Interviewer: The target is the molybdopterin synthase sulfur carrier subunit from Thermoprotei.

Target sequence: MKITILFFATLRDKFGKEKTVKLNRNSTRLIEVISKVDGLKEEIVEGGSIKKMYKILVNGINVEFLDKLDTLVRDGDEICIFPPAGGG

Starting nanobody, numbered sequentially: EVQLVESGGGLVEAGGSLRLSCVASGLTSSLLFIAWFRQVPGQEREFVSHILLLGRKAYYADSVKGRFTISRDNAKNAMYLQMNELKPDDTAVYYCAASTSLDVYPRRPSFADFWGQGTQVTVSS

Here is the predicted structure of the unmutated complex.
Amino acid sequence: MKITILFFATLRDKFGKEKTVKLNRNSTRLIEVISKVDGLKEEIVEGGSIKKMYKILVNGINVEFLDKLDTLVRDGDEICIFPPAGGG
Amino acid sequence: EVQLVESGGGLVEAGGSLRLSCVASGLTSSLLFIAWFRQVPGQEREFVSHILLLGRKAYYADSVKGRFTISRDNAKNAMYLQMNELKPDDTAVYYCAASTSLDVYPRRPSFADFWGQGTQVTVSS
Repeated sequence: MKITILFFATLRDKFGKEKTVKLNRNSTRLIEVISKVDGLKEEIVEGGSIKKMYKILVNGINVEFLDKLDTLVRDGDEICIFPPAGGG
Repeated sequence: EVQLVESGGGLVEAGGSLRLSCVASGLTSSLLFIAWFRQVPGQEREFVSHILLLGRKAYYADSVKGRFTISRDNAKNAMYLQMNELKPDDTAVYYCAASTSLDVYPRRPSFADFWGQGTQVTVSS
């Protein structure tokens, strides 16, 4: 499967505007996709949870309304990651 | 403050097409989500489609997928809903809705900070 991650604000400086993650699976958990991008897990995850004030949307839905880091993602899904407002 | 104005509704025969418009005015740079909902009298507003304005993809209810397409014209602050292969079951008042927050579930009417007035779509058999 192929997943697109879009980065916004200060995250673009570290990761660029987008990354593509390819996996030999039909679906996986969001945390597994995050772990495939060097440095991303450390940037946005702490103690098995999404760091405070970061927002992660899967197909336009904030994962707080889904299964958070356990949210299932599939081929062609779009992930958007926003850092804290006013944070640098 | 944001105002949303829908247009393009009307009477159409089954199998026909309509294009709805939603024009936003006011402090539109703060908008993050725009969605279409529809409502039949006596029922709750039903999700039709949504977009995250910073994203690249649009998302649709299963009942309209493949028949309805969202597009937008940023120069006009306008969003369009192209409705093809219309069915009598598509008859409803169609509402444009918008939010300034990422902390919303855009498939529920409660997501919206702003609503348009609605435009009637009637599909005759």

Designer: All structures here, and all verdicts on whether binding rises, falls or holds, are computed rather than measured.

Interviewer: The first mutant pairs L54F with R56H in CDR2. Binder Leu54 rests on target Phe8 and Phe82, while Arg56 lies against Leu6, forms a salt bridge with Glu18 and hydrogen-bonds to Glu78 through its backbone. What happens?

Designer: The modelled interface deteriorates, with no reliable placement of the binder. A bulkier ring or the loss of a positive charge could be responsible, and this pair cannot separate them.

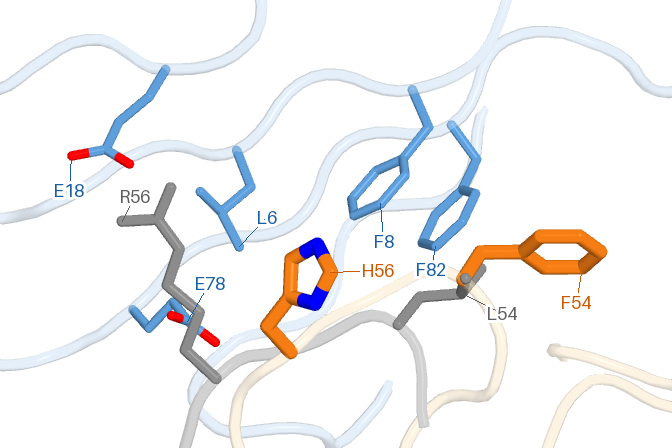
L54F and R56H near target Leu6, Phe8, Glu18, Glu78 and Phe82, with old side chains gray, new ones orange and target residues blue. Only one of the repeated predictions is pictured each time, with dashes for its possible hydrogen bonds; the discussion ignores those that don't recur across predictions.

Interviewer: How about Y105N in CDR3, where the tyrosine leans on target Ile61 and Phe65?

Designer: The modelled interface holds about level, so the template stays. Asparagine reaches both residues too, suggesting that the ring is dispensable.

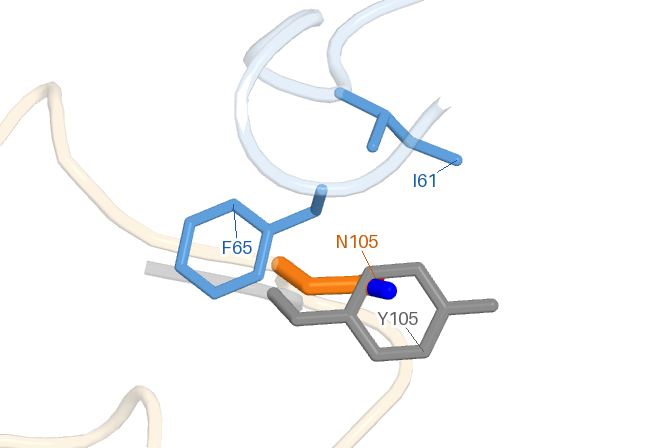
Y105N beside target Ile61 and Phe65.

Interviewer: Suppose that tyrosine takes Y105F instead, along with V104I at a valine that only grazes target Phe65.

Designer: That brings a large deterioration, and the model finds no convincing arrangement. Extra bulk at 104 may crowd the loop, but neither mutation is isolated.

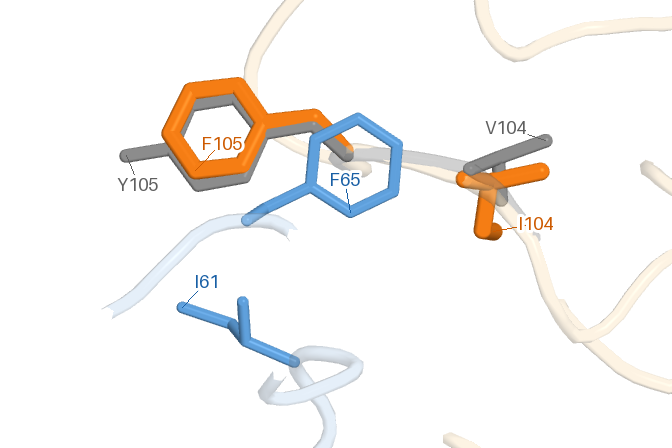
V104I and Y105F near target Ile61 and Phe65.

Interviewer: Back in CDR2, Leu52 sits against target Leu57 and Cys80. What does L52Y do?

Designer: It makes the modelled interface deteriorate, leaving the docking uncertain. Tyrosine's size or its hydroxyl may suit this nonpolar patch poorly.

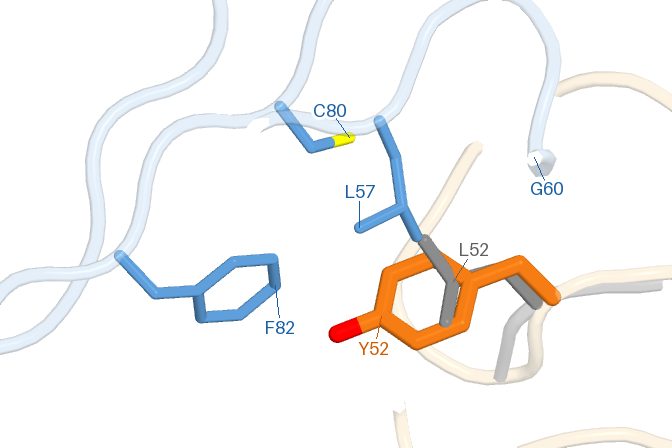
L52Y with target Leu57, Gly60, Cys80 and Phe82.

Interviewer: D103K reverses a CDR3 charge. The aspartate lies along target Lys55, forms a salt bridge with it and hydrogen-bonds to Asn62.

Designer: The modelled interface deteriorates. Lysine still touches Lys55, but both polar links vanish and two positive charges become neighbors, which probably explains the loss.

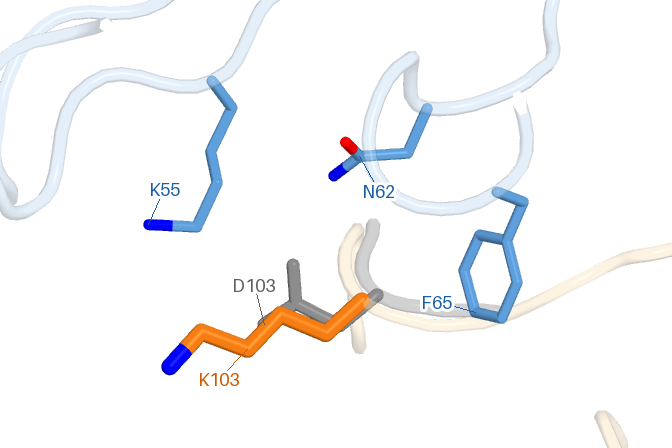
D103K near target Lys55, Asn62 and Phe65.

Interviewer: Next come F33H in CDR1 and G55E in CDR2. Phe33 covers target Gly60, and the binder's Gly55 just brushes Leu6, Glu78 and Cys80.

Designer: Together they cause a deterioration in the model. His33 hardly reaches Gly60, and Glu55 meets Cys80 but sits close to the like-charged Glu78. Binder Leu52 trades Cys80 for Gly60, and Arg56 loses Leu6 and its salt bridge. Repulsion and crowding from the glutamate are plausible causes, though the histidine could contribute.

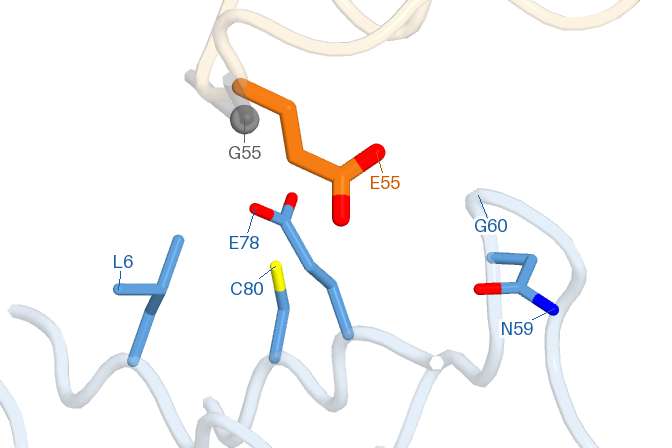
G55E among target Leu6, Asn59, Gly60, Glu78 and Cys80.

Interviewer: Arg107 in CDR3 makes only glancing contact with target Ile61. How does R107G fare?

Designer: The modelled interface deteriorates. Glycine keeps no stable contact, but so small a loss hardly explains the result. Its flexibility might loosen the loop.

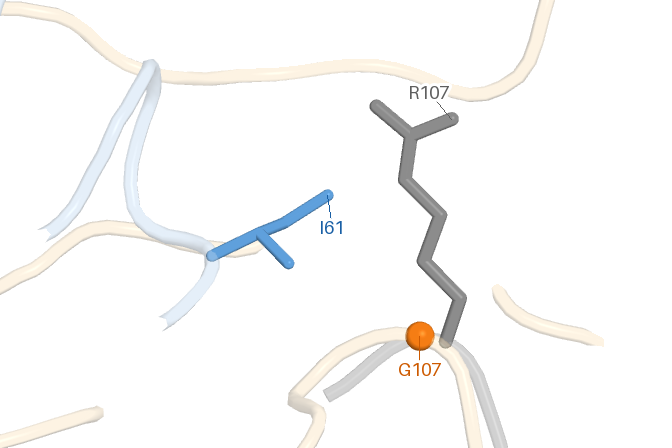
R107G beside target Ile61.

Interviewer: Now take L52F with L53I. Leu52 touches target Leu57 and Cys80, while Leu53 has no lasting contact.

Designer: The modelled interface improves, and this mutant becomes the template. Phe52 spans Leu57, Gly60, Cys80 and Phe82, and Ile53 remains uninvolved. Binder Leu102 also gains target Leu57, while Asp103 stops lying along Lys55. A ring without tyrosine's hydroxyl may fill the patch well, though Ile53 could help indirectly.

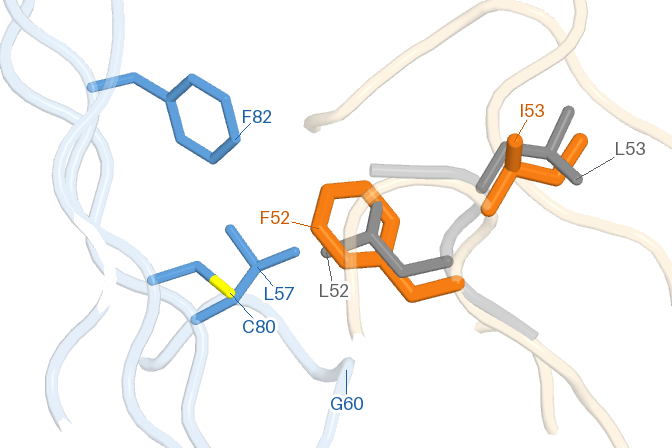
L52F and L53I with target Leu57, Gly60, Cys80 and Phe82.

Interviewer: On that template, what about L102Q and Y105M in CDR3? Leu102 contacts target Lys55, Leu57 and Phe82, with a backbone hydrogen bond to Asn62. Tyr105 rests on Ile61 and Phe65.

Designer: The deterioration is large, and no dependable model of the complex emerges. I suspect the polar glutamine on a greasy surface, since position 105 tolerates asparagine, but methionine is not cleared.

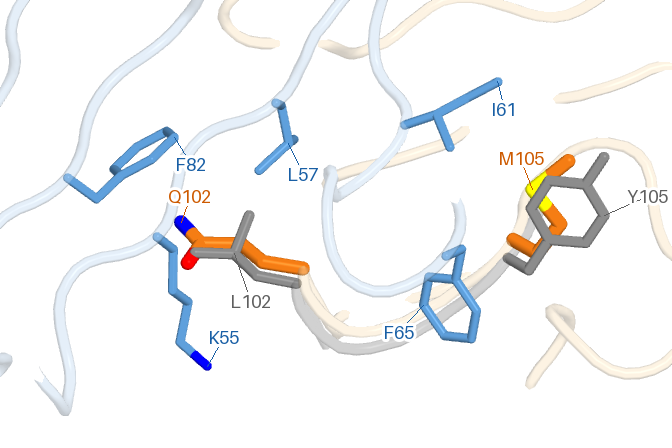
L102Q and Y105M near target Lys55, Leu57, Ile61, Phe65 and Phe82.

Interviewer: Another mutant combines F52H, at the ring covering target Leu57, Gly60, Cys80 and Phe82, with L54V, at the leucine on Phe8 and Phe82.

Designer: The modelled interface deteriorates sharply, and the binder's position is unresolved. A more polar ring and a shorter side chain could each undermine this hydrophobic cluster.

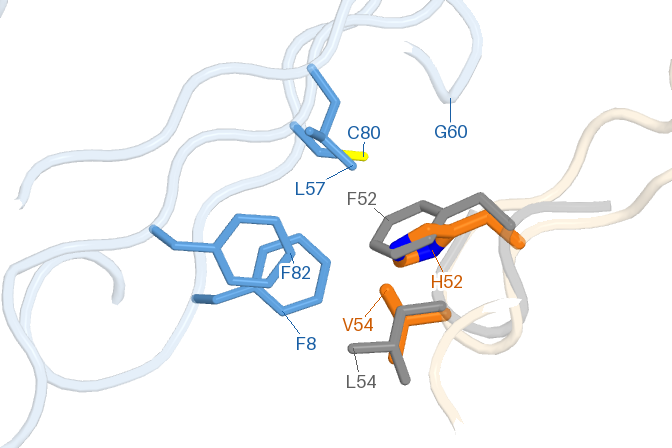
F52H and L54V with target Phe8, Leu57, Gly60, Cys80 and Phe82.

Interviewer: And F52L with R56H? That swaps the same ring, plus the arginine that engages target Leu6, Glu18 and Glu78.

Designer: The model shows a deterioration. Leu52 reaches only Leu57 and Cys80. His56 keeps Leu6 and the backbone bond to Glu78, but has a hydrogen bond to Glu18 in place of the salt bridge. Reduced coverage at 52 is a likely factor, though the mutations come together.

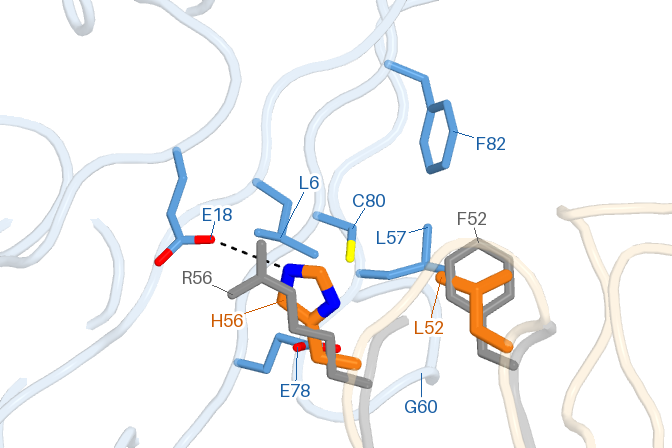
F52L and R56H among target Leu6, Glu18, Leu57, Gly60, Glu78, Cys80 and Phe82.

Interviewer: Y105N returns, now on the template carrying Phe52 and Ile53. The tyrosine still lies on target Ile61 and Phe65.

Designer: This time the modelled interface improves, and the mutation is kept. Asn105 touches the same pair. Elsewhere, binder His50 hydrogen-bonds to the backbone of target Asn59, Val104 makes a backbone-to-backbone bond with Asn62, and Pro106 reaches Gly60, although Leu102 loses Leu57. The smaller residue may let CDR3 settle differently, a benefit that seems to depend on the CDR2 mutations.

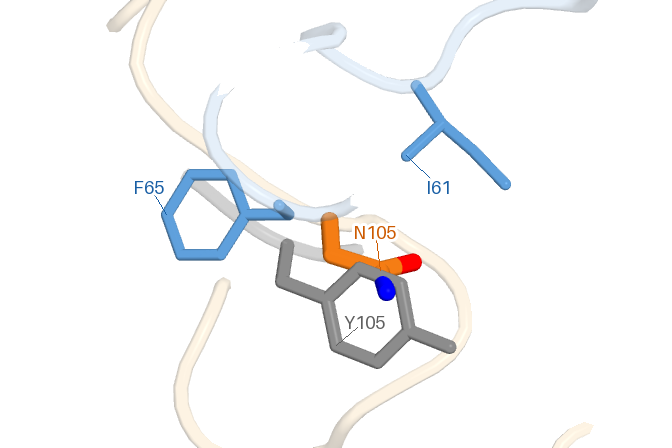
Y105N next to target Ile61 and Phe65.

Interviewer: What about R56N alone? The arginine has its contact with target Leu6, its salt bridge to Glu18 and its backbone bond to Glu78.

Designer: The modelled interface is essentially unchanged, and the template keeps arginine. Asn56 gives up Leu6 and Glu18, but retains the backbone bond and adds another hydrogen bond to Glu78. The salt bridge therefore looks replaceable.

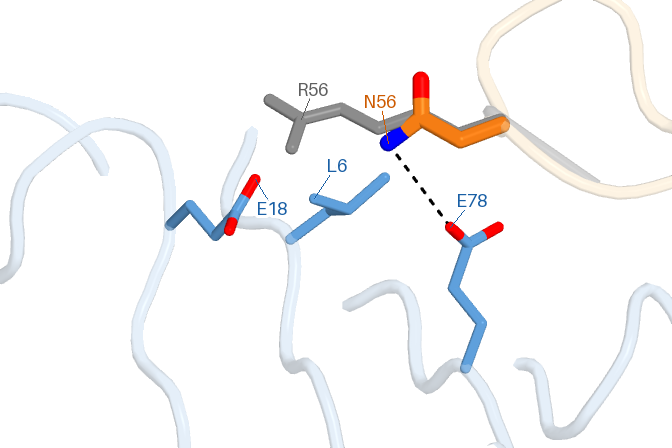
R56N near target Leu6, Glu18 and Glu78.

Interviewer: Then there is F33H by itself. In this template, Phe33 touches target Leu57 and Gly60.

Designer: The modelled interface improves greatly, giving a new template. His33 retains only Gly60. Binder His50 moves against Gly60 and gives up its bond to the backbone of target Asn59, which Arg107 now bonds instead. The smaller ring may let its neighbors fit more closely, though the contacts don't fully explain so large a gain. The earlier pairing with G55E used another template, so glutamate remains only a suspect there.

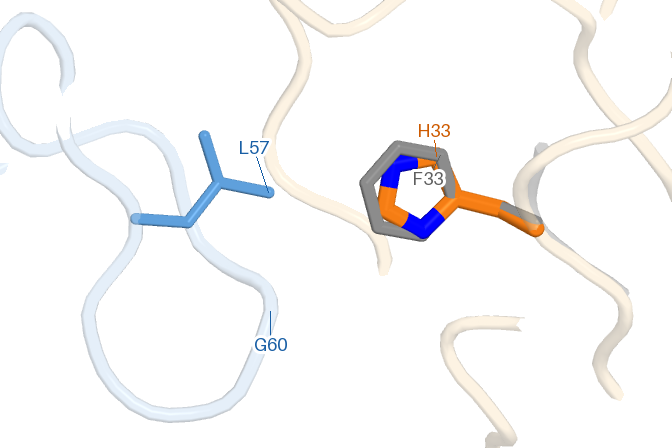
F33H beside target Leu57 and Gly60.

Interviewer: How does L54M do, replacing the leucine on target Phe8 and Phe82?

Designer: It leaves the modelled interface much as it is, and leucine stays. Methionine contacts both rings, presumably because it is similarly sized and nonpolar.

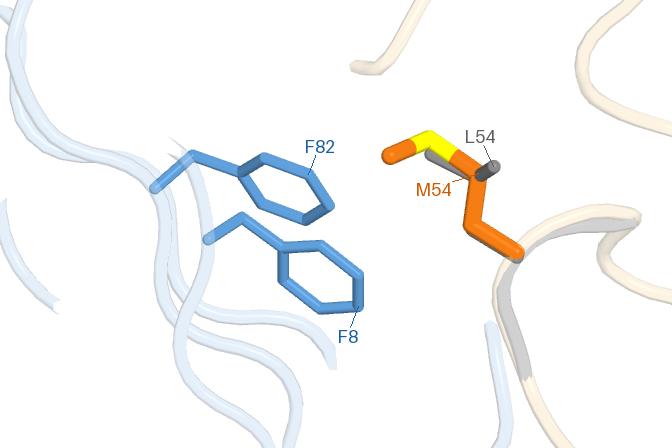
L54M against target Phe8 and Phe82.

Interviewer: And P106S in CDR3, where the proline nestles against target Gly60 and Ile61?

Designer: The modelled interface deteriorates. Serine hydrogen-bonds to the backbone of Gly60 but loses proline's close nonpolar fit. Binder Phe52 gains contact with Gly60 while His33 loses it. One hydrogen bond apparently cannot replace proline's shape and rigidity.

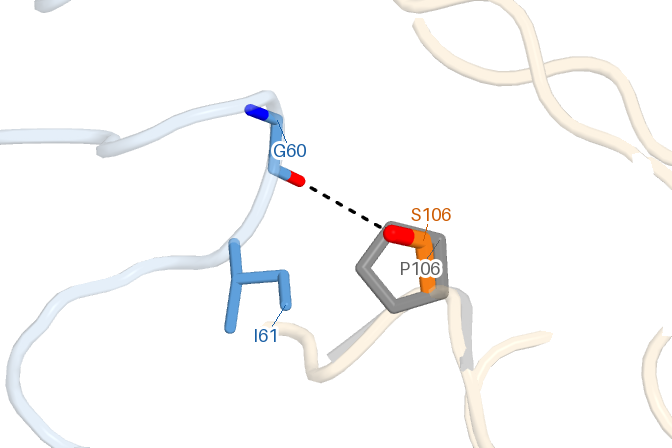
P106S with target Gly60 and Ile61.

Interviewer: Which design is best overall?

Designer: The template carrying F33H, L52F, L53I and Y105N. Its modelled interface is greatly improved over the start and is predicted with confidence.

Final sequence: EVQLVESGGGLVEAGGSLRLSCVASGLTSSLLHIAWFRQVPGQEREFVSHIFILGRKAYYADSVKGRFTISRDNAKNAMYLQMNELKPDDTAVYYCAASTSLDVNPRRPSFADFWGQGTQVTVSS

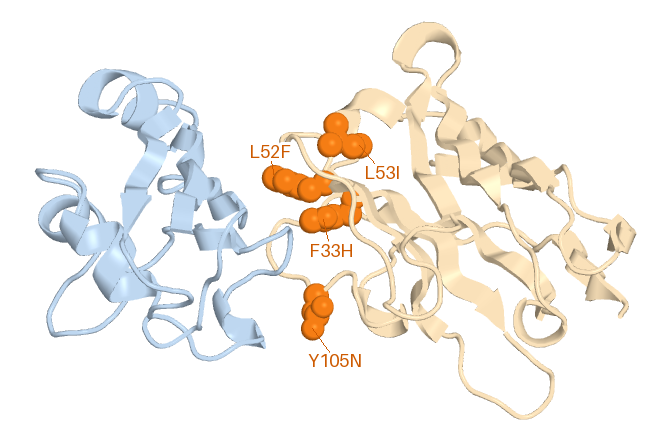
The whole final complex, with the target pale blue, the binder pale orange and side chains that differ from the start as orange spheres.

Interviewer: What does this target want from a binder?

Designer: The predictions favor nonpolar side chains over the target's strands: phenylalanine at binder position 52 on Leu57, Cys80 and Phe82, leucine or methionine at 54 on Phe8 and Phe82, and leucine at 102 on Lys55 and Phe82. Beside that core, Asp103 pairs with target Lys55, and arginine or asparagine at 56 bonds to Glu78.

Around the target's Asn59 to Asn62 loop, they favor the binder's His33, Pro106 and Arg107, with Asn105 against Ile61 and Phe65 and the backbones of 102 and 104 bonding to Asn62. Binder His50, Lys57 and Tyr59 add contacts but are never varied.

They disfavor lysine at 103, tyrosine at 52, serine at 106 and glycine at 107. With less certainty, because these mutations come in pairs, they also argue against an acid at 55 near target Glu78, polar residues in the hydrophobic core, and phenylalanine or valine at 54.